Biochemist: The target is a bacterial antibiotic biosynthesis monooxygenase.

Target sequence: MVTIGMNYHVLEGKEDAFEGACKKVLEVMGGADGHDDSQIFRRIDGGEGAQYLIVSRWNDEGAFDEFVASDTFRKVTNWGSENILAGRPQHTTYHTQ

Starting minibinder: SNSSAARAGAIYAAYFARFWIEAGLVEKKDLEMFLREFKKAGGEEPEIREIISVTEKALKERQ

Here is the predicted structure of the unmutated complex.
């Protein structure tokens, strides 16, 4: 099992667009093979623009890799990074000990 | 690939795209890109069929 922590810095004024999309996406990810669960957290001391952490747990690292590898996923989410986010999201992968 | 995880990734993108299109945030050239990518992904999932329809409608309204 791997845990993915993804940090998003959302542009000021775009928070509702990000949160609304994320709510739907988290519902869909709950049904994906190899996905265990995901949660979204909003940083409470982030200053201007909202910062979010999505924690995503996957039973199989290969399943996460397949989830993000499609051209459709990458191109649409790259558009989101350029237009909704203040920069590229960064992620950290963790193994359960 | 046609794995369940890869198909979920395309559906993930469709929900983001739909929300952003309906919020009026996507300009014509980017609607054209979204449409190309969802048609290229193909498949029979309702979410993929729906985002193609939503994107086509948005393009017609912009003409």
């Amino acid at each position: 099992m791997v845990t993915i922590g993804m940090n998003y810095h959302v542009l000021e004024g775009k928070e509702d667009a990000f949160e609304g999309a994320c709510k739907k996406v988290l519902e869909v990810m709950g049904g994906a093979d190899g996905h265990d669960d995901s949660q979204i957290f909003r940083r409470i001391d982030g200053g201007e623009g909202a910062q979010y952490l999505i924690v995503s747990r996957w039973n199989d690292e290969g399943a996460f890799d397949e989830f993000v590898a499609s051209d459709t996923f990458r191109k649409v989410t790259n558009w989101g990074s350029e237009n909704i986010l203040a920069g590229r999201p960064q992620h950290t992968t963790y193994h359960t000990q | 690939s046609n794995s369940s995880a890869a198909r979920a990734g395309a559906i993930y993108a469709a929900y983001f795209a739909r929300f952003w299109i309906e919020a009026g945030l996507v300009e014509k050239k980017d609607l054209e890109m979204f449409l190309r990518e969802f048609k290229k992904a193909g498949g029979e999932e309702p979410e993929i069929r729906e985002i193609i329809s939503v994107t086509e409608k948005a393009l017609k309204e912009r003409q």

Structural biologist: All structures and binding effects here are computed, with nothing measured experimentally.

Biochemist: What do L25D and E37H do to the starting binder?

Structural biologist: Predicted affinity decreases. Binder L25, in a loop, only grazes the target, but E37 in helix 2 forms a salt bridge with target K75. Losing that pairing may matter, though the variant's pose is uncertain and neither mutation is isolated.

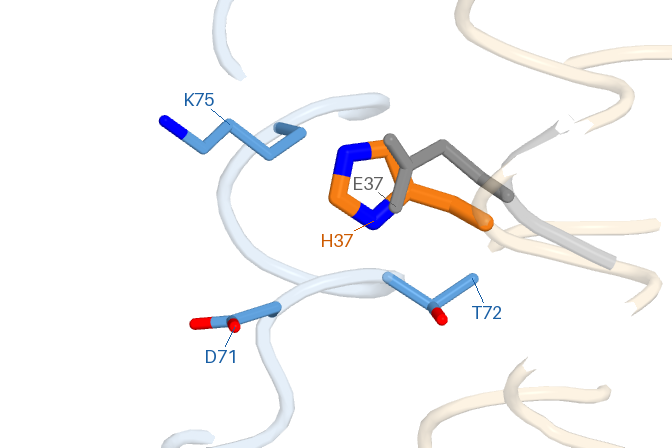
E37H beside target D71, T72 and K75, with the old side chain gray, the new orange and target residues blue. The close-ups each come from a single predicted structure, whose polar contacts are dashed; some don't hold up in repeat predictions, and the text doesn't count them.

Biochemist: The start remains our template, the best design so far. What about D30N?

Structural biologist: The predicted effect is negative. Binder D30 in helix 2 hydrogen-bonds to target W79. Asparagine's contacts are unresolved, but the position may prefer a negative charge.

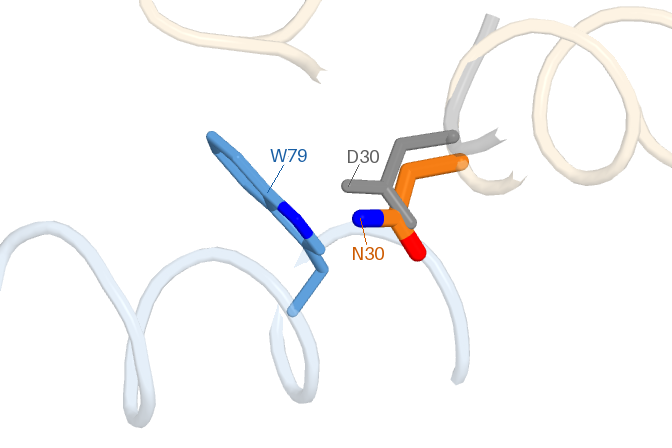
D30N next to target W79.

Biochemist: And S4D, early in helix 1?

Structural biologist: It gives a predicted loss. The serine hydrogen-bonds to the backbone of target D33. No reliable pose emerges, but neighboring aspartates could repel each other.

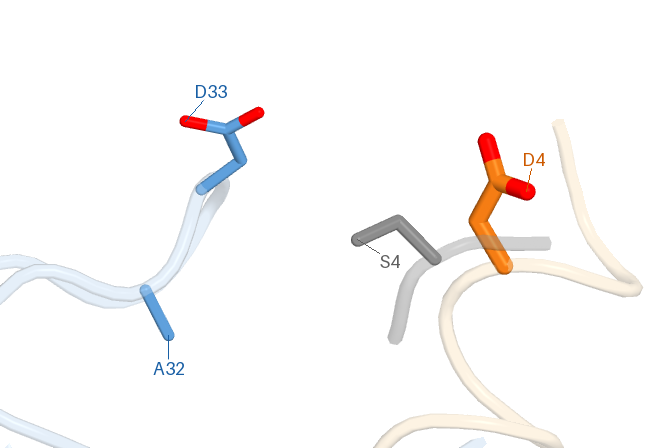
S4D with target A32 and D33.

Biochemist: How does A41Y fare?

Structural biologist: Predicted binding is reduced. This helix 2 alanine just brushes target T72. Tyrosine may be too bulky, though its placement is unclear.

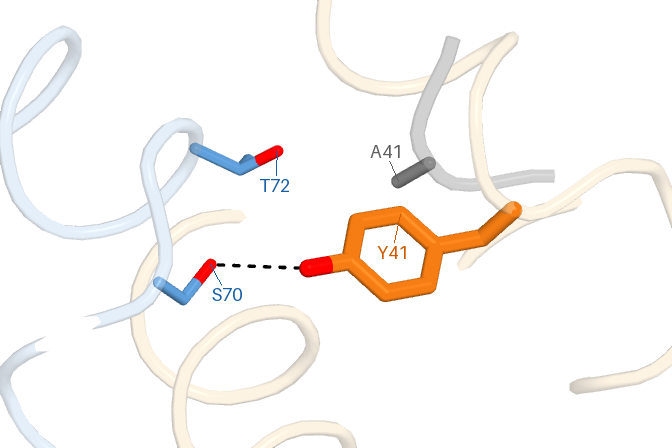
A41Y near target S70 and T72.

Biochemist: The next step pairs A13F with M33W.

Structural biologist: That is expected to be a weaker binder. Binder A13 rests against target T72 and V76, and binder M33 against target W79. Either larger ring might crowd the interface, but there is no dependable pose to check.

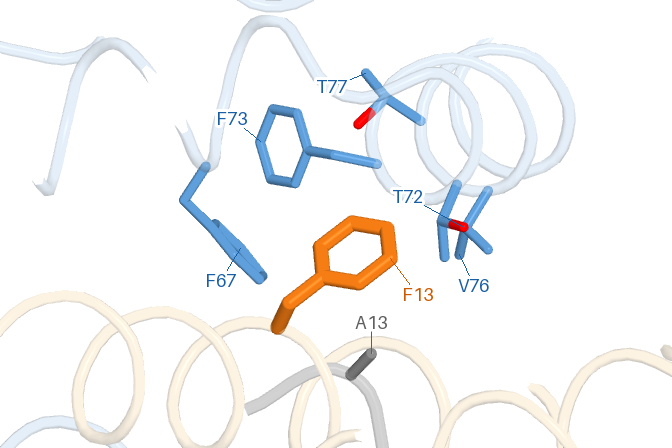
A13F among target F67, T72, F73 and V76.

Biochemist: What about Y12R with E37D?

Structural biologist: Predicted affinity decreases sharply, and the pose is uncertain. Binder Y12 lies against target V25, M29, F67 and F73, a hydrophobic patch that probably suits charged arginine poorly. The shorter aspartate may also struggle to reach target K75.

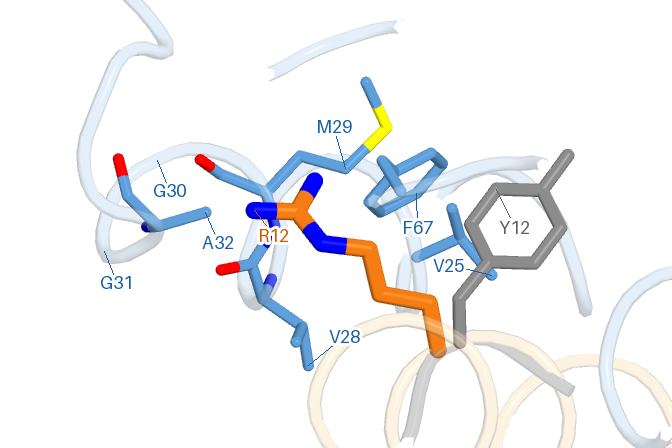
Y12R overlaid on the earlier pose, near target V25, M29 and F67.

Biochemist: And G9L with F19L, both in helix 1?

Structural biologist: A large predicted loss. Binder G9 lightly touches target F67, S70 and F73, while binder F19 covers target A17, G20 and A21. Leucine may not fit where glycine sits, but the new contacts are unknown.

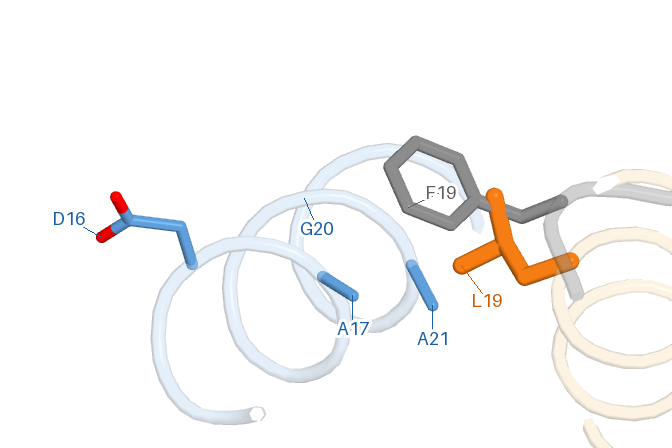
F19L beside target A17, G20 and A21.

Biochemist: Still on the starting template, what does W20F do?

Structural biologist: Predicted affinity increases greatly, making this the template. In helix 1, tryptophan contacts target W79, G80 and I84. Phenylalanine keeps W79 and I84 and adds target A17, F18 and A21, so the smaller ring seems to fit better between these target helices. Binder A13 also gains target F73, although binder S4 loses its hydrogen bond.

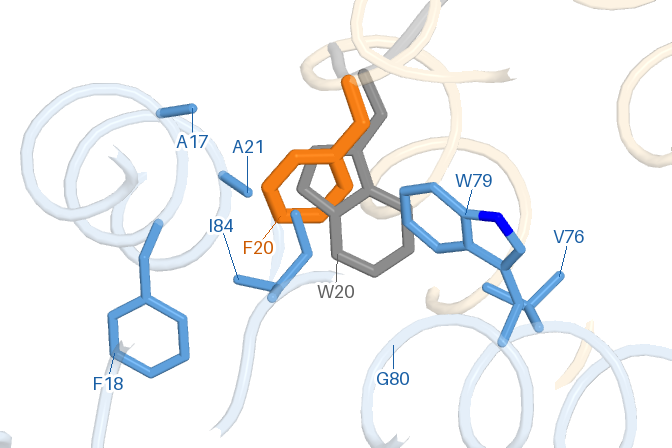
W20F among target A17, F18, A21, W79 and I84.

Biochemist: What happens on adding Y12A and F19T?

Structural biologist: Predicted binding is improved, and both carry forward. Binder A12 meets target V25, V28 and F67, giving up M29 and F73, while binder T19 keeps target A21 but not G20. Binder F16 now reaches target V76 and G80. Smaller side chains may let the helix settle better, though neither mutation can take sole credit.

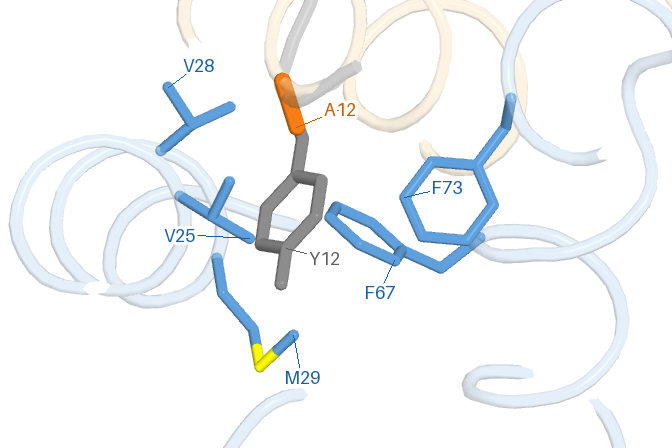
Y12A with target V25, V28, M29, F67 and F73.

Biochemist: Next come S1G and L25E.

Structural biologist: Predicted binding is essentially unchanged, so the template stays. Binder position 1 makes no lasting contact either way. Binder E25 keeps leucine's contact with target K14 and adds a salt bridge, whose benefit may be offset by the cost of shedding water.

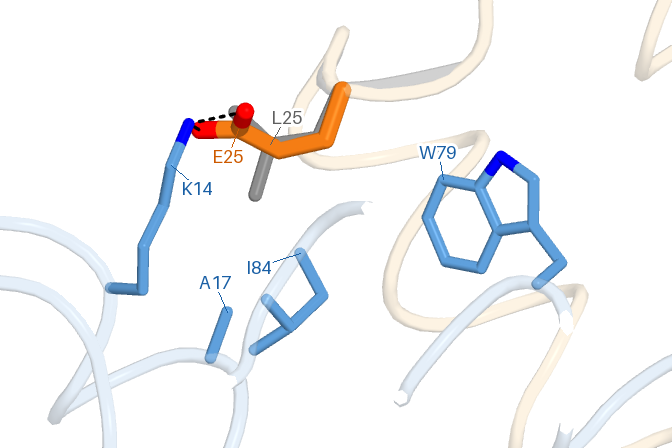
L25E near target K14 and W79.

Biochemist: How about A13P with F20V?

Structural biologist: The predicted effect is strongly negative, with no trustworthy pose. Binder A13 sits against target T72, F73 and V76, and proline could distort its helix. Valine probably cannot span from target A21 to W79 and I84 as phenylalanine does.

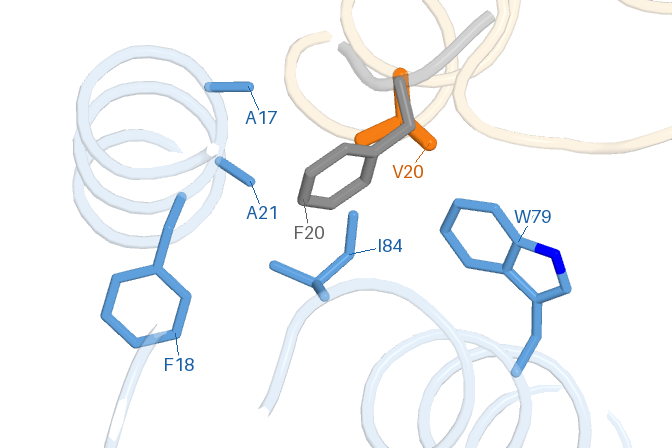
F20V overlaid on the earlier pose, among target A21, W79 and I84.

Biochemist: And A5Y with F38L?

Structural biologist: This is expected to be a much weaker binder. Binder A5 touches target E66, and binder F38 in helix 2 covers target T72 and V76. Crowding by tyrosine or lost aromatic packing could be responsible, but the variant cannot be placed reliably.

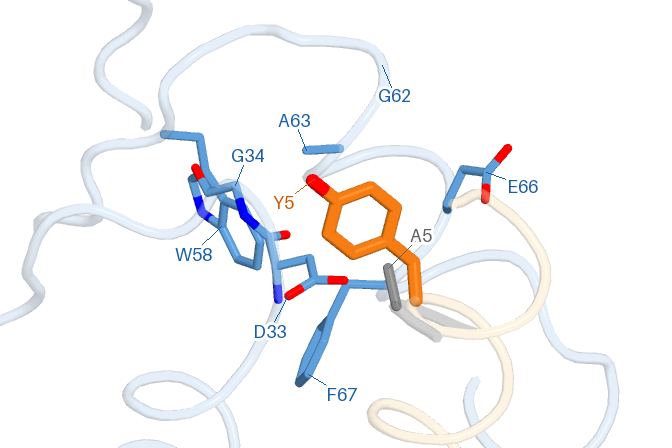
A5Y overlaid on the earlier pose, near target A63, E66 and F67.

Biochemist: What do A12G and D30E give?

Structural biologist: Predicted affinity stays about level, and neither is kept. Glycine only skims target V25 and V28, while glutamate touches target W79 without the hydrogen bond. New contacts, including binder A17 with target V76, may compensate. Set beside D30N, this suggests the charge matters more than that bond.

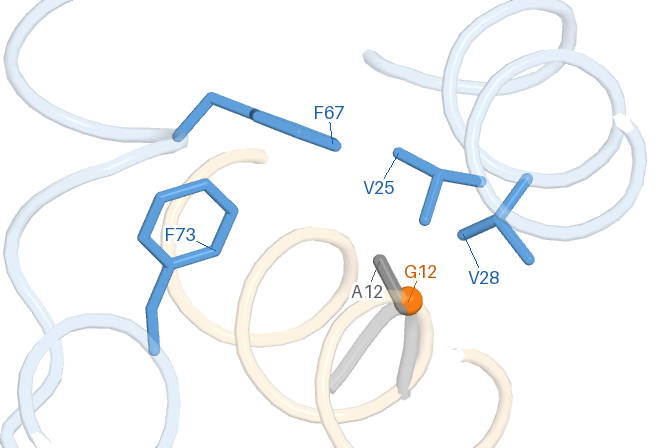
A12G beside target V25, V28, F67 and F73.

Biochemist: What about A13R alone?

Structural biologist: Predicted binding is greatly reduced. The pose is unresolved, but alanine's niche against target T72, F73 and V76 probably cannot hold a long, charged side chain. The steps containing A13F and A13P also fit a need for something small and helix-friendly.

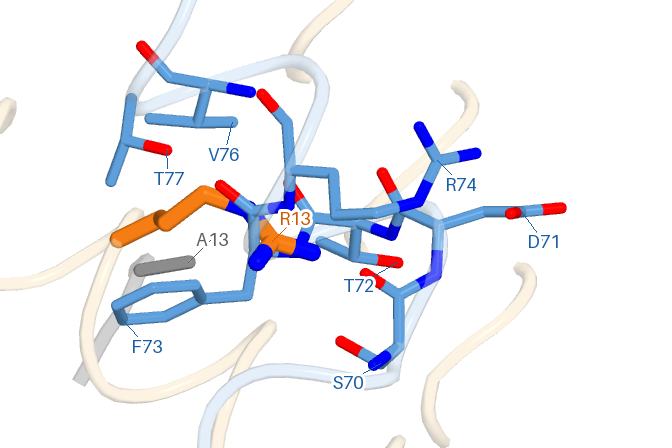
A13R overlaid on the earlier pose, by target T72, F73 and V76.

Biochemist: And F20M with A23T?

Structural biologist: The predicted loss is large. Binder F20 nestles among target A17, F18, A21, W79 and I84, whereas binder A23 hardly reaches target A17. Flexible methionine may replace the ring poorly, but the new contacts are uncertain and threonine could contribute.

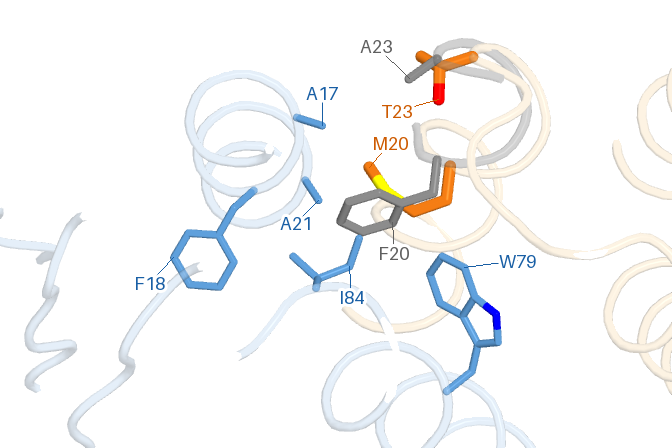
F20M and A23T overlaid on the earlier pose, with target A17, A21 and W79.

Biochemist: What follows from F16L with K28R?

Structural biologist: A predicted gain, and this becomes the template. Binder L16 keeps target A21, V25 and V76 but drops G80. Binder A17 and F20 both gain target V76, while F20 leaves target A17 and F18. Binder position 28 has no steady contact before or after, so repacking around leucine is plausible, though unproven.

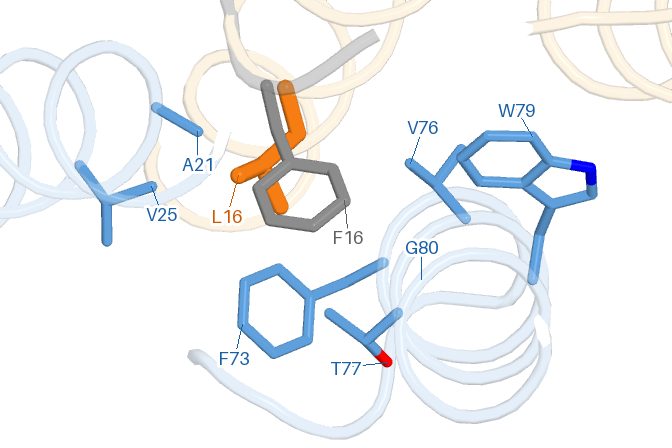
F16L among target A21, V25, V76 and G80.

Biochemist: Which design is best overall?

Structural biologist: The one carrying Y12A, F16L, F19T, W20F and K28R, expected to be a much stronger binder than the start: SNSSAARAGAIAAAYLARTFIEAGLVERKDLEMFLREFKKAGGEEPEIREIISVTEKALKERQ

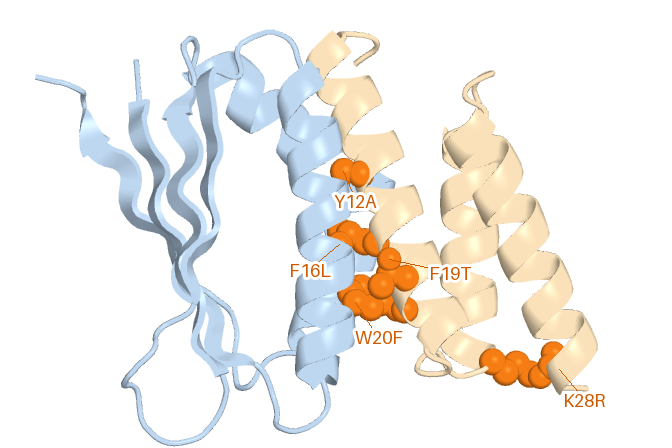
The final complex, with the target pale blue, the binder pale orange and side chains differing from the start as orange spheres.

Biochemist: So what does this target want from a binder?

Structural biologist: The predictions favor a hydrophobic face of modest bulk on helix 1. That means small binder residues at 12, against target V25, V28 and F67, and at 13, against target T72, F73 and V76. Binder L16 and T19 suit the surface around target A21, though each arrives with another mutation. The clearest preference is phenylalanine at binder position 20, against target V76, W79 and I84.

On helix 2, the favored design keeps binder F34 and F38 over target V76, an acidic residue at 30 beside target W79, and binder E37 paired with target K75. The predictions argue against aspartate at binder position 4, tyrosine at 41 and bulk at 13. Less certainly, because the mutations come in pairs, they disfavor large residues at 5 and 9, arginine at 12, proline at 13 and losing the ring at 20.